Antibody designs against a UbiC transcription regulator-associated domain

An arginine on a loop, flanked in sequence by an alanine and a glycine, was the landmark of this site. It belonged to a UbiC transcription regulator-associated domain-containing protein from Streptomyces, and the binder was an antibody Fv. Every structure and binding effect described here, however believable, was computed and not measured.

Target sequence: MLEVAEVLPPADVAEALNLPEGGSAVLRHQLLLMDDEPAELVKSYHPLEIARGTAITERRRITGGTPALLADLGHPPRLSVDRVSARVPTQEQYKALRLPSDLPVLRTLRVVYSDDERPIEATVMVKAGHLYELQYEFTPD

Starting design: VH: QVQLQQSGADLVRPGASVKLSCTASGFFFSAYYMHWVKQRPEQGLEWIGRILALDDSIKYAPKFQDKATLTADTSSNTAYLQLSSLTSEDTAVYYCGRSTSESSWGQGTTLTVSS VL: DIVMTQSQKLMSTSVGDRVSITCKASQIINNDLAWYQQKPGQSPKPLIYLASYRQTGVPDRFTGSGSGTDFTLTINNVQSDDLADYFCLQEKDDPLTFGAGTKLELK

The two are predicted to dock like this:
């Protein structure tokens, strides 16, 4: 299910997008399912000056994906930074993900930057912590 | 530089149809809402509707739902307003516009419906 | 439909004055309000979007304020070139609706 609305974002999203105090953003909100079970809660936020009057505000899936649309709108994605944390779920997350108990969630805040380090999108992805893990590989120097 | 270039003035007879055009440059046309507005001196500004060509999303004001047809051609970056069953009430200046940040309006097209 | 009311149909002013043009929405529209200037024989010129952001090339003496239902366009140090009609437009809900306009004239 896709919901689209103008909202006051969470404080870390507002800071990440450099919004003025009390500033709103366009929220695209989805609950992703795996085998008919809630798997991931995805909230994507765009500054109003980027999103208003554009296809970002349509209650339809974005054909070709959001990165290509942002580029076509003159905001080419250049850098993406993920901040990953373990959190106690909010009541919204608890209900939406149908968590069986007070299990932790894995929360990723992905911020996309365009030219001049201008933030153009912040996405909060929440997954049940008992169902997912992050795996890293790297070669020591 | 966002620019919207509208078709020239038109003189038409009652009962006919007309298709007004609005050609866009300086932005990715299909991803922005394009709006149409009617202006008459005593009636002010009236919103006709909007079109988003990327998704074929079209909305009309109720007053214009049976009068206006909005279309777009992404290959030519052109939005169209077709007005049907013309009457003297359709005599007006018609504007196309892109709203919100970096708002831009076309120069307007004067339509005269004369018996 | 959201009704946009500009209660001042005509305002007389002098060069150098500060004037405030008001616009009231019949329901909450947050900050989804634009201001336009129109001179005779010309298309509307955008001034303000999202209640308070100036369009490119609009002088600093034009400021927009307000949110919710009550909005104000303030023109500081009025110039003779500012004598025009001023319209608000709500962009919150379809159909988009305009105020009837406020004419600013010299005197």
């Amino acid at each position: 299910m896709l919901e689209v609305a103008e909202v006051l974002p969470p404080a870390d999203v507002a800071e990440a997008l450099n919004l003025p105090e009390g500033g709103s953003a366009v929220l695209r909100h989805q609950l992703l399912l795996m085998d008919d079970e809630p798997a991931e809660l995805v909230k994507s936020y765009h500054p109003l000056e980027i999103a208003r009057g554009t296809a970002i505000t349509e209650r339809r899936r974005i054909t070709g994906g959001t990165p290509a649309l942002l580029a076509d709108l003159g905001h080419p994605p250049r850098l993406s930074v993920d901040r990953v944390s373990a959190r106690v779920p909010t009541q919204e997350q608890y209900k939406a993900l149908r968590l069986p108990s007070d299990l932790p969630v894995l929360r990723t805040l992905r911020v996309v930057y365009s030219d001049d380090e201008r933030p153009i999108e912040a996405t909060v992805m929440v997954k049940a912590g008992h169902l997912y893990e992050l795996q890293y590989e790297f070669t020591p120097d | 530089q966002v620019q919207l270039q509208q078709s020239g003035a038109d003189l038409v007879r009652p009962g006919a149809s007309v298709k007004l055009s609005c050609t866009a440059s300086g932005f990715f046309f299909s991803a922005y809402y394009m709006h149409w507005v009617k202006q008459r001196p005593e009636q002010g500004l009236e919103w006709i509707g909007r079109i988003l060509a990327l998704d074929d999303s079209i909305k009309y004001a109720p007053k214009f739902q049976d009068k206006a047809t909005l279309t777009a051609d992404t290959s030519s970056n052109t939005a169209y307003l077709q007005l049907s069953s013309l009457t003297s009430e359709d005599t007006a200046v018609y504007y196309c516009g892109r709203s919100t940040s970096e708002s831009s309006w076309g120069q307007g097209t004067t339509l005269t419906v004369s018996s | 439909d959201i009704v946009m009311t500009q209660s001042q149909k005509l305002m007389s002013t002098s060069v150098g004055d500060r004037v405030s043009i008001t616009c009231k929405a019949s329901q909450i529209i947050n900050n989804d309000l634009a201001w336009y200037q129109q001179k005779p024989g010309q298309s509307p010129k955008p001034l303000i979007y999202l209640a308070s952001y100036r369009q490119t090339g609009v002088p600093d003496r034009f400021t927009g304020s307000g949110s919710g239902t009550d909005f104000t366009l303030t023109i500081n140090n009025v110039q003779s070139d500012d004598l025009a009609d001023y319209f608000c437009l709500q962009e919150k809900d379809d159909p988009l609706t305009f105020g009837a306009g406020t004419k600013l004239e010299l005197k």

Residues were numbered sequentially along each chain. At the start, that arginine, target Arg52, formed a salt bridge with light-chain Asp32. Heavy-chain Ala31 and Tyr33 made backbone-to-backbone hydrogen bonds with target Ala55 and Gly53, while CDR-H2 gathered around target Glu58.

1. The first design carried heavy-chain F28L/T100E, and predicted affinity fell steeply. In CDR-H1, Phe28 had rested against target Asp72, and in CDR-H3, Thr100 had grazed target Arg52 and Gly53. The variant could not be placed reliably, and neither swap could be blamed alone.

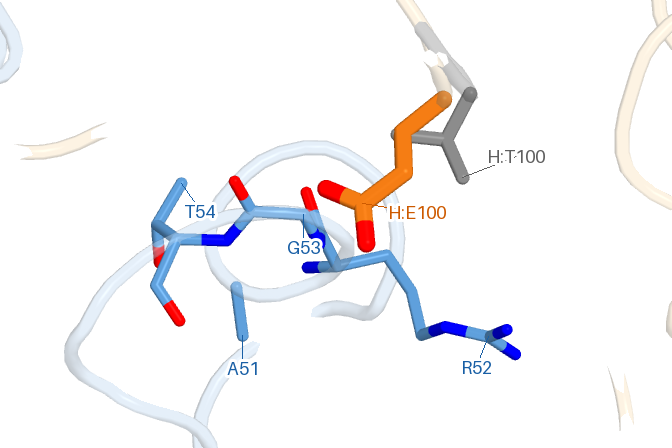
Heavy-chain T100E, laid onto the earlier pose near target Ala51, Arg52, Gly53 and Thr54, with the old side chain gray, the new one orange and target residues blue. Dashes in these pictures mark polar contacts in a single prediction; the text goes by what most predictions agree on, which may be fewer bonds.

2. Light-chain E91L, in CDR-L3, brought a predicted gain. The glutamate had only brushed target Arg52, whereas the leucine hydrogen-bonded to it through its backbone. Since that bond did not use the side chain, a small shift of the loop may have been responsible. This became the working design.

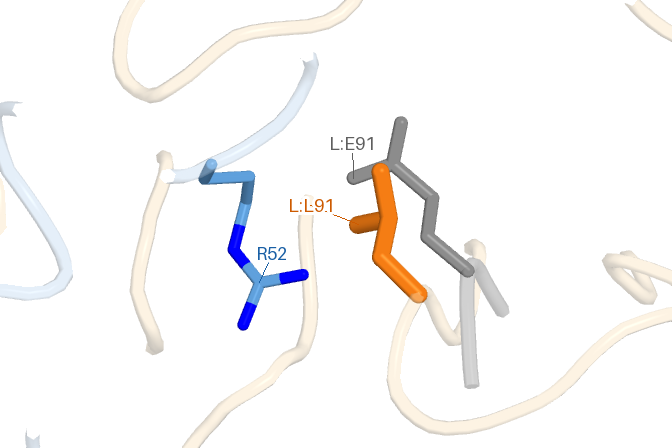
Light-chain E91L beside target Arg52.

3. With heavy-chain T100D, the antibody was predicted to bind more weakly. Threonine had nestled against target Gly53 in the working design, but aspartate only skimmed Gly53 and Arg52. It formed no salt bridge with the arginine, so it probably gave up a close fit for little in return.

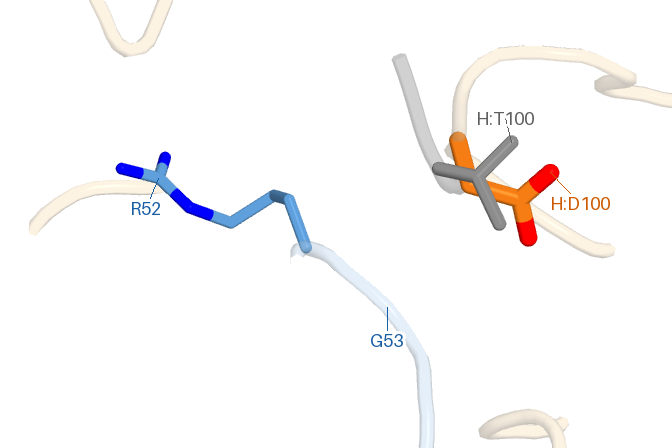
Heavy-chain T100D with target Arg52 and Gly53.

4. Heavy-chain F28I together with light-chain L91D was strongly disfavored by the calculation. Phe28 had lain against target Asp72, and the backbone of Leu91 had bonded to target Arg52. No dependable pose emerged to show what replaced those contacts.

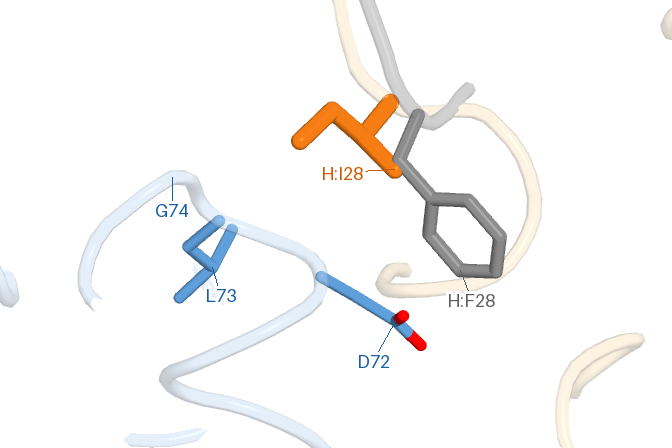
Heavy-chain F28I near target Asp72, Leu73 and Gly74.

5. Heavy-chain D55E/S57R, in CDR-H2, produced a large predicted loss. Asp55 had hydrogen-bonded to target Thr63 and, through its backbone, to Arg60, though it sat near the like charge of target Glu58. Ser57 had hydrogen-bonded to that glutamate. The longer side chains may have crowded this corner, but their placement was too uncertain to tell.

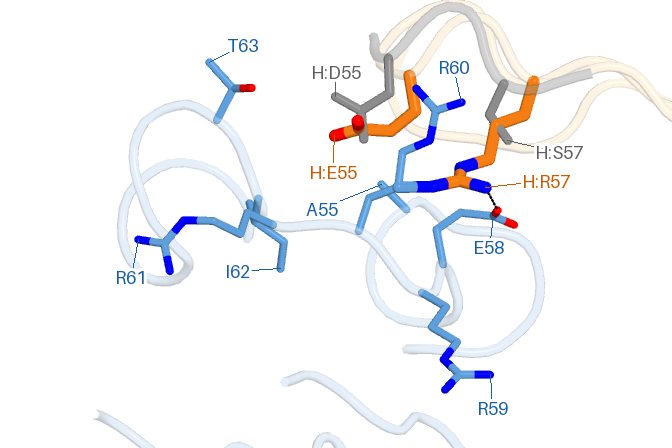
Heavy-chain D55E/S57R with target Ala55 and the stretch from Glu58 to Thr63.

6. Heavy-chain D55S came with light-chain D32H, and predicted affinity rose. Ser55 kept the backbone bond to target Arg60 and hydrogen-bonded to target Glu58, where two acids had faced each other. In CDR-L1, His32 gave up the salt bridge to target Arg52, but hydrogen-bonded to Arg52 and Glu6 and lay against both, as well as target Leu48. Each swap removed a negative charge near a target glutamate, so eased repulsion was a plausible reason, though the credit could not be divided. Both entered the working design.

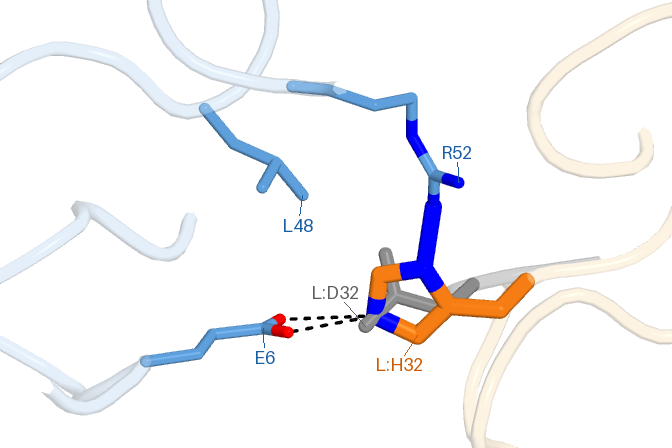
Light-chain D32H among target Glu6, Leu48 and Arg52.

7. Light-chain N31K/H32D left predicted affinity about where it was. Position 31 made no lasting contact with either side chain. Asp32 regained the salt bridge to target Arg52, but lost the histidine's packing and again sat near target Glu6. Those effects may have balanced, or the lysine may have offset the added charge. Neither swap was kept.

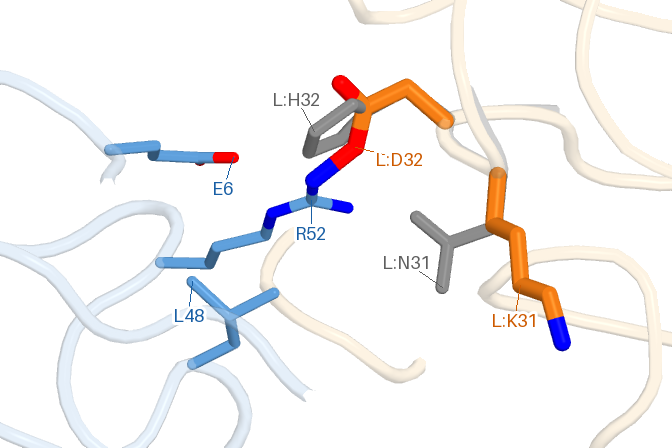
Light-chain N31K/H32D with target Glu6, Leu48 and Arg52.

8. The design with heavy-chain S101H and light-chain L50V was inferior by the score. His101, in CDR-H3, leaned on target Glu49, which serine had hardly reached. In CDR-L2, however, the shorter Val50 lost leucine's faint touch on target Leu48, and light-chain His32 also came away from that residue. Poorer cover of this nonpolar side chain may have outweighed the new contact.

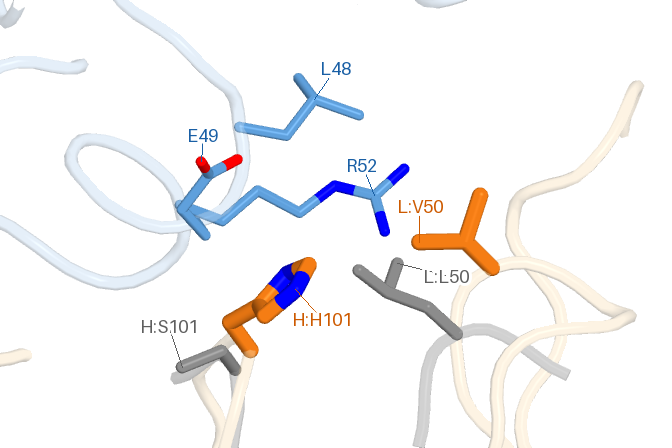
Heavy-chain S101H and light-chain L50V near target Leu48, Glu49 and Arg52.

9. Heavy-chain Y33F with light-chain H32D was predicted to bind far more weakly. Phe33 preserved the backbone bond to target Gly53 and the ring's packing, but had no hydroxyl to offer target Glu58. Asp32 again traded the histidine's contacts for a salt bridge to target Arg52, close to the negative Glu6. Because H32D had been tolerated in design 7, suspicion fell on the missing hydroxyl, although Y33F was not tested alone.

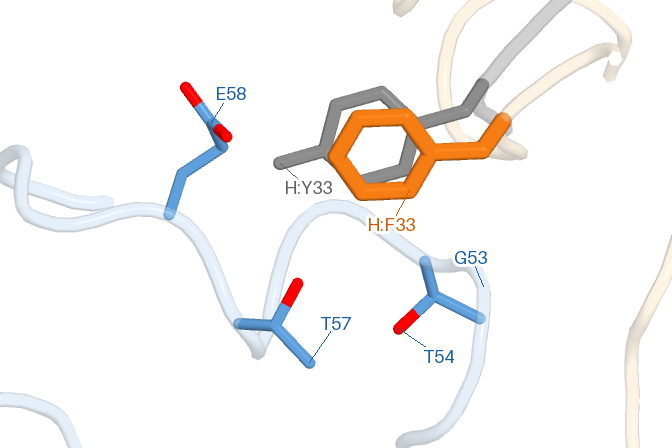
Heavy-chain Y33F with target Gly53, Thr54, Thr57 and Glu58.

10. Heavy-chain T100V sent predicted affinity sharply down. Threonine had fitted against target Gly53, and with valine the complex had no trustworthy arrangement. The two are nearly the same shape, with a methyl replacing a hydroxyl, which suggested that the polar group mattered, perhaps in shaping CDR-H3.

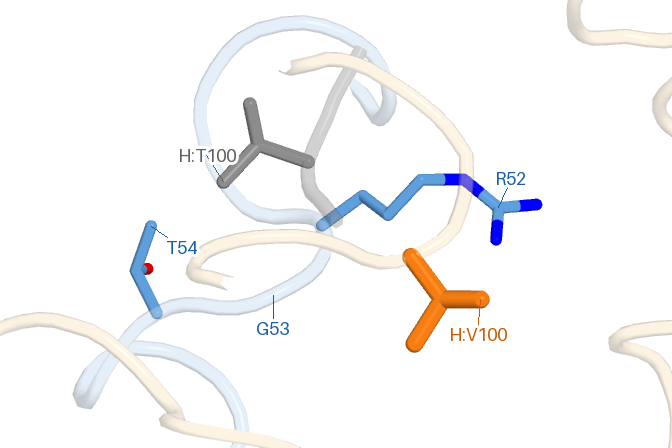
Heavy-chain T100V, laid onto the earlier pose beside target Arg52, Gly53 and Thr54.

11. Light-chain N31R made essentially no difference by the score. Neither asparagine nor arginine held a steady contact, so this CDR-L1 position seemed to lie outside the interface. The working design kept asparagine.

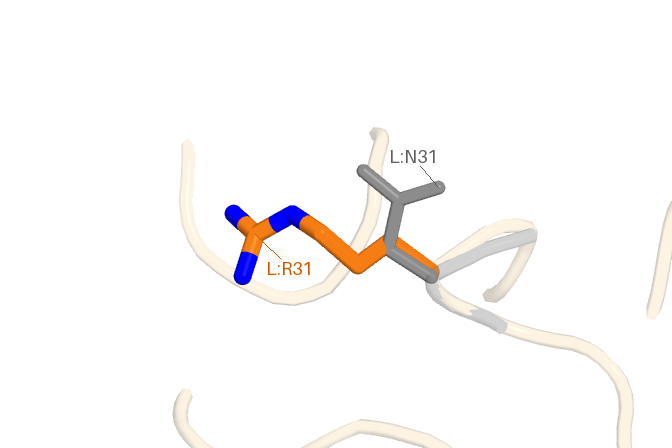
Light-chain N31R, with no target residue close enough to be drawn.

12. Light-chain H32R was disfavored by the calculation. Arginine formed a salt bridge with target Glu6, and heavy-chain Thr100 gained packing against target Arg52. But the new side chain lost histidine's contact with target Leu48 and pressed a positive charge against Arg52. Between a target acid and a target base, either charge apparently attracted one neighbor while repelling the other.

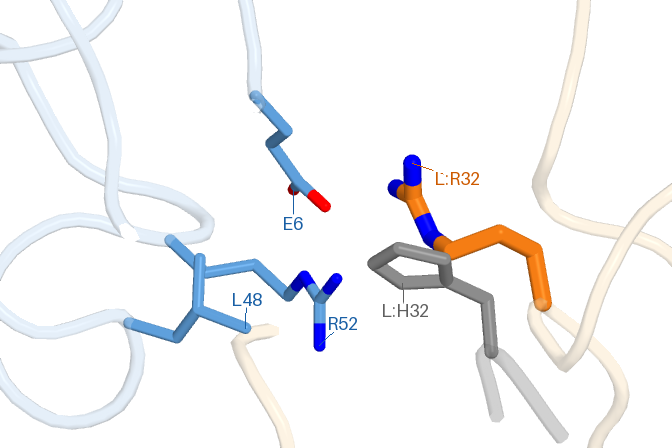
Light-chain H32R among target Glu6, Leu48 and Arg52.

13. Heavy-chain F28Y/Y32S was far inferior by the score. The original CDR-H1 rings had covered target Asp72, Thr54 and Leu73, and the variant could not be positioned with confidence. Serine would offer little of Tyr32's broad surface, but the added hydroxyl at position 28 could also have contributed.

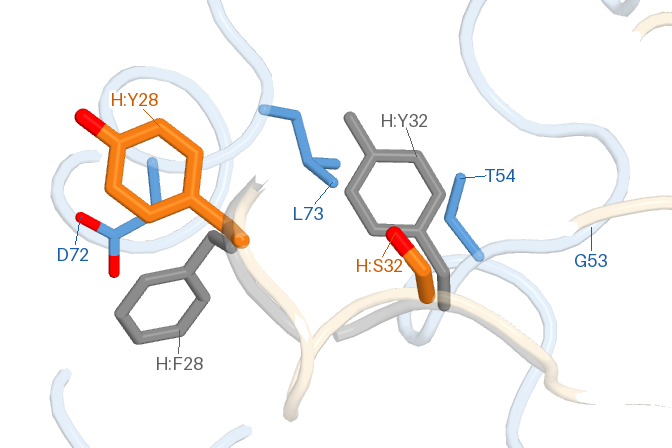
Heavy-chain F28Y/Y32S, laid onto the earlier pose near target Gly53, Thr54, Asp72 and Leu73.

14. Heavy-chain A31G, joined by the light-chain reversal L91E, was predicted to bind more tightly. Gly31 kept the backbone bond to target Ala55. Leu91 had by now only a glancing contact with target Arg52, whereas Glu91 formed a salt bridge with it. Light-chain His32 let go of that arginine, the backbone of heavy-chain Thr100 bonded to it, and light-chain framework residue Tyr49 settled against it and target Glu49. Given design 2, the value of Glu91 may have depended on its surroundings, though the glycine could also have driven the gain. Both swaps passed into the working design.

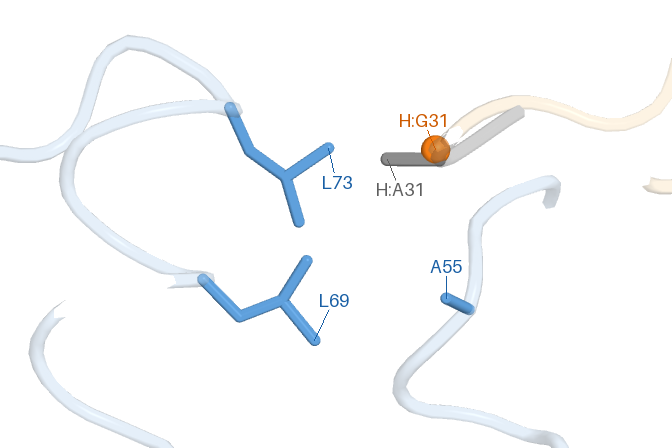
Heavy-chain A31G with target Ala55, Leu69 and Leu73.

15. Heavy-chain G31A with light-chain H32D gave a large predicted loss. Alanine retained the backbone bond to target Ala55, so its contacts explained nothing. Asp32 bridged to target Arg52, but lost the packing against Leu48 and exchanged a hydrogen bond to Glu6 for a like-charge encounter. Light-chain Tyr49 also lost its hold on target Glu49. With light-chain Glu91 already serving the arginine, another acid may have added mostly repulsion, though neither swap was isolated.

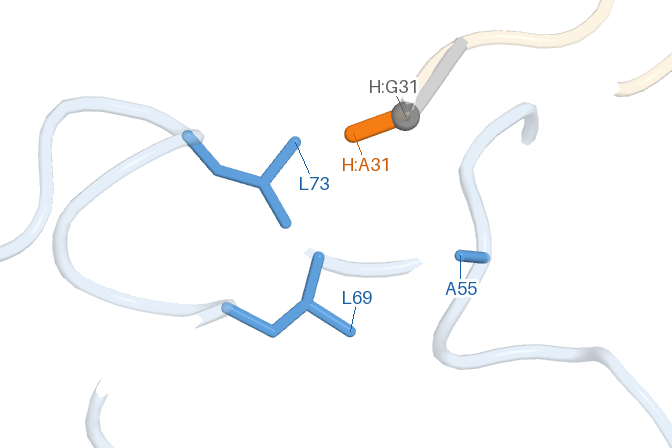
Heavy-chain G31A with target Ala55, Leu69 and Leu73.

Design 14 was the best overall, with a confidently modelled interface and a predicted affinity far above that of the start. Its net changes were heavy-chain A31G/D55S and light-chain D32H.

Final design: VH: QVQLQQSGADLVRPGASVKLSCTASGFFFSGYYMHWVKQRPEQGLEWIGRILALSDSIKYAPKFQDKATLTADTSSNTAYLQLSSLTSEDTAVYYCGRSTSESSWGQGTTLTVSS VL: DIVMTQSQKLMSTSVGDRVSITCKASQIINNHLAWYQQKPGQSPKPLIYLASYRQTGVPDRFTGSGSGTDFTLTINNVQSDDLADYFCLQEKDDPLTFGAGTKLELK

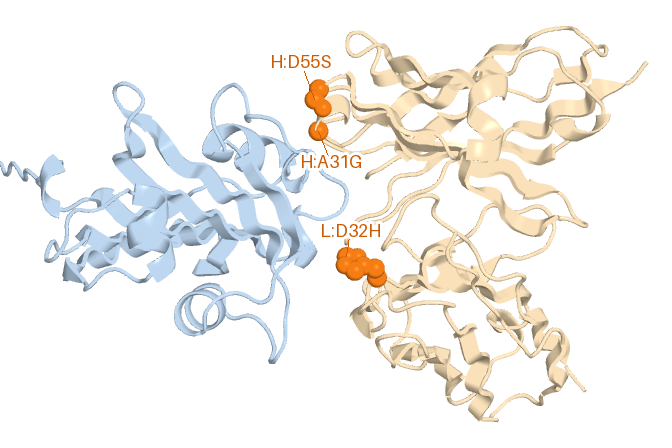
The whole final complex, with the target pale blue, the binder pale orange and the side chains that differ from the start as orange spheres.

What did this target want from a binder? Around target Arg52, the predictions favored an acid at light-chain 91, at least alongside heavy-chain Gly31, with packing from light-chain Tyr49 and Leu50. They favored histidine, polar yet able to stay neutral, at light-chain 32, facing target Glu6 and Leu48. At heavy-chain 100, the small, polar threonine outperformed both aspartate and valine.

Elsewhere, the favored design used the backbone of heavy-chain 31 and 33 to hold the target loop, and aromatic rings at heavy-chain 28 and 32 to cover target Asp72 and Leu73. It surrounded target Glu58 with hydroxyls from heavy-chain Tyr33, Ser55 and Ser57. Much of the evidence came from paired swaps, but the predictions argued against disturbing those rings and hydroxyls, lengthening the side chains at heavy-chain 55 and 57, or placing like charges beside target Glu6, Arg52 and Glu58.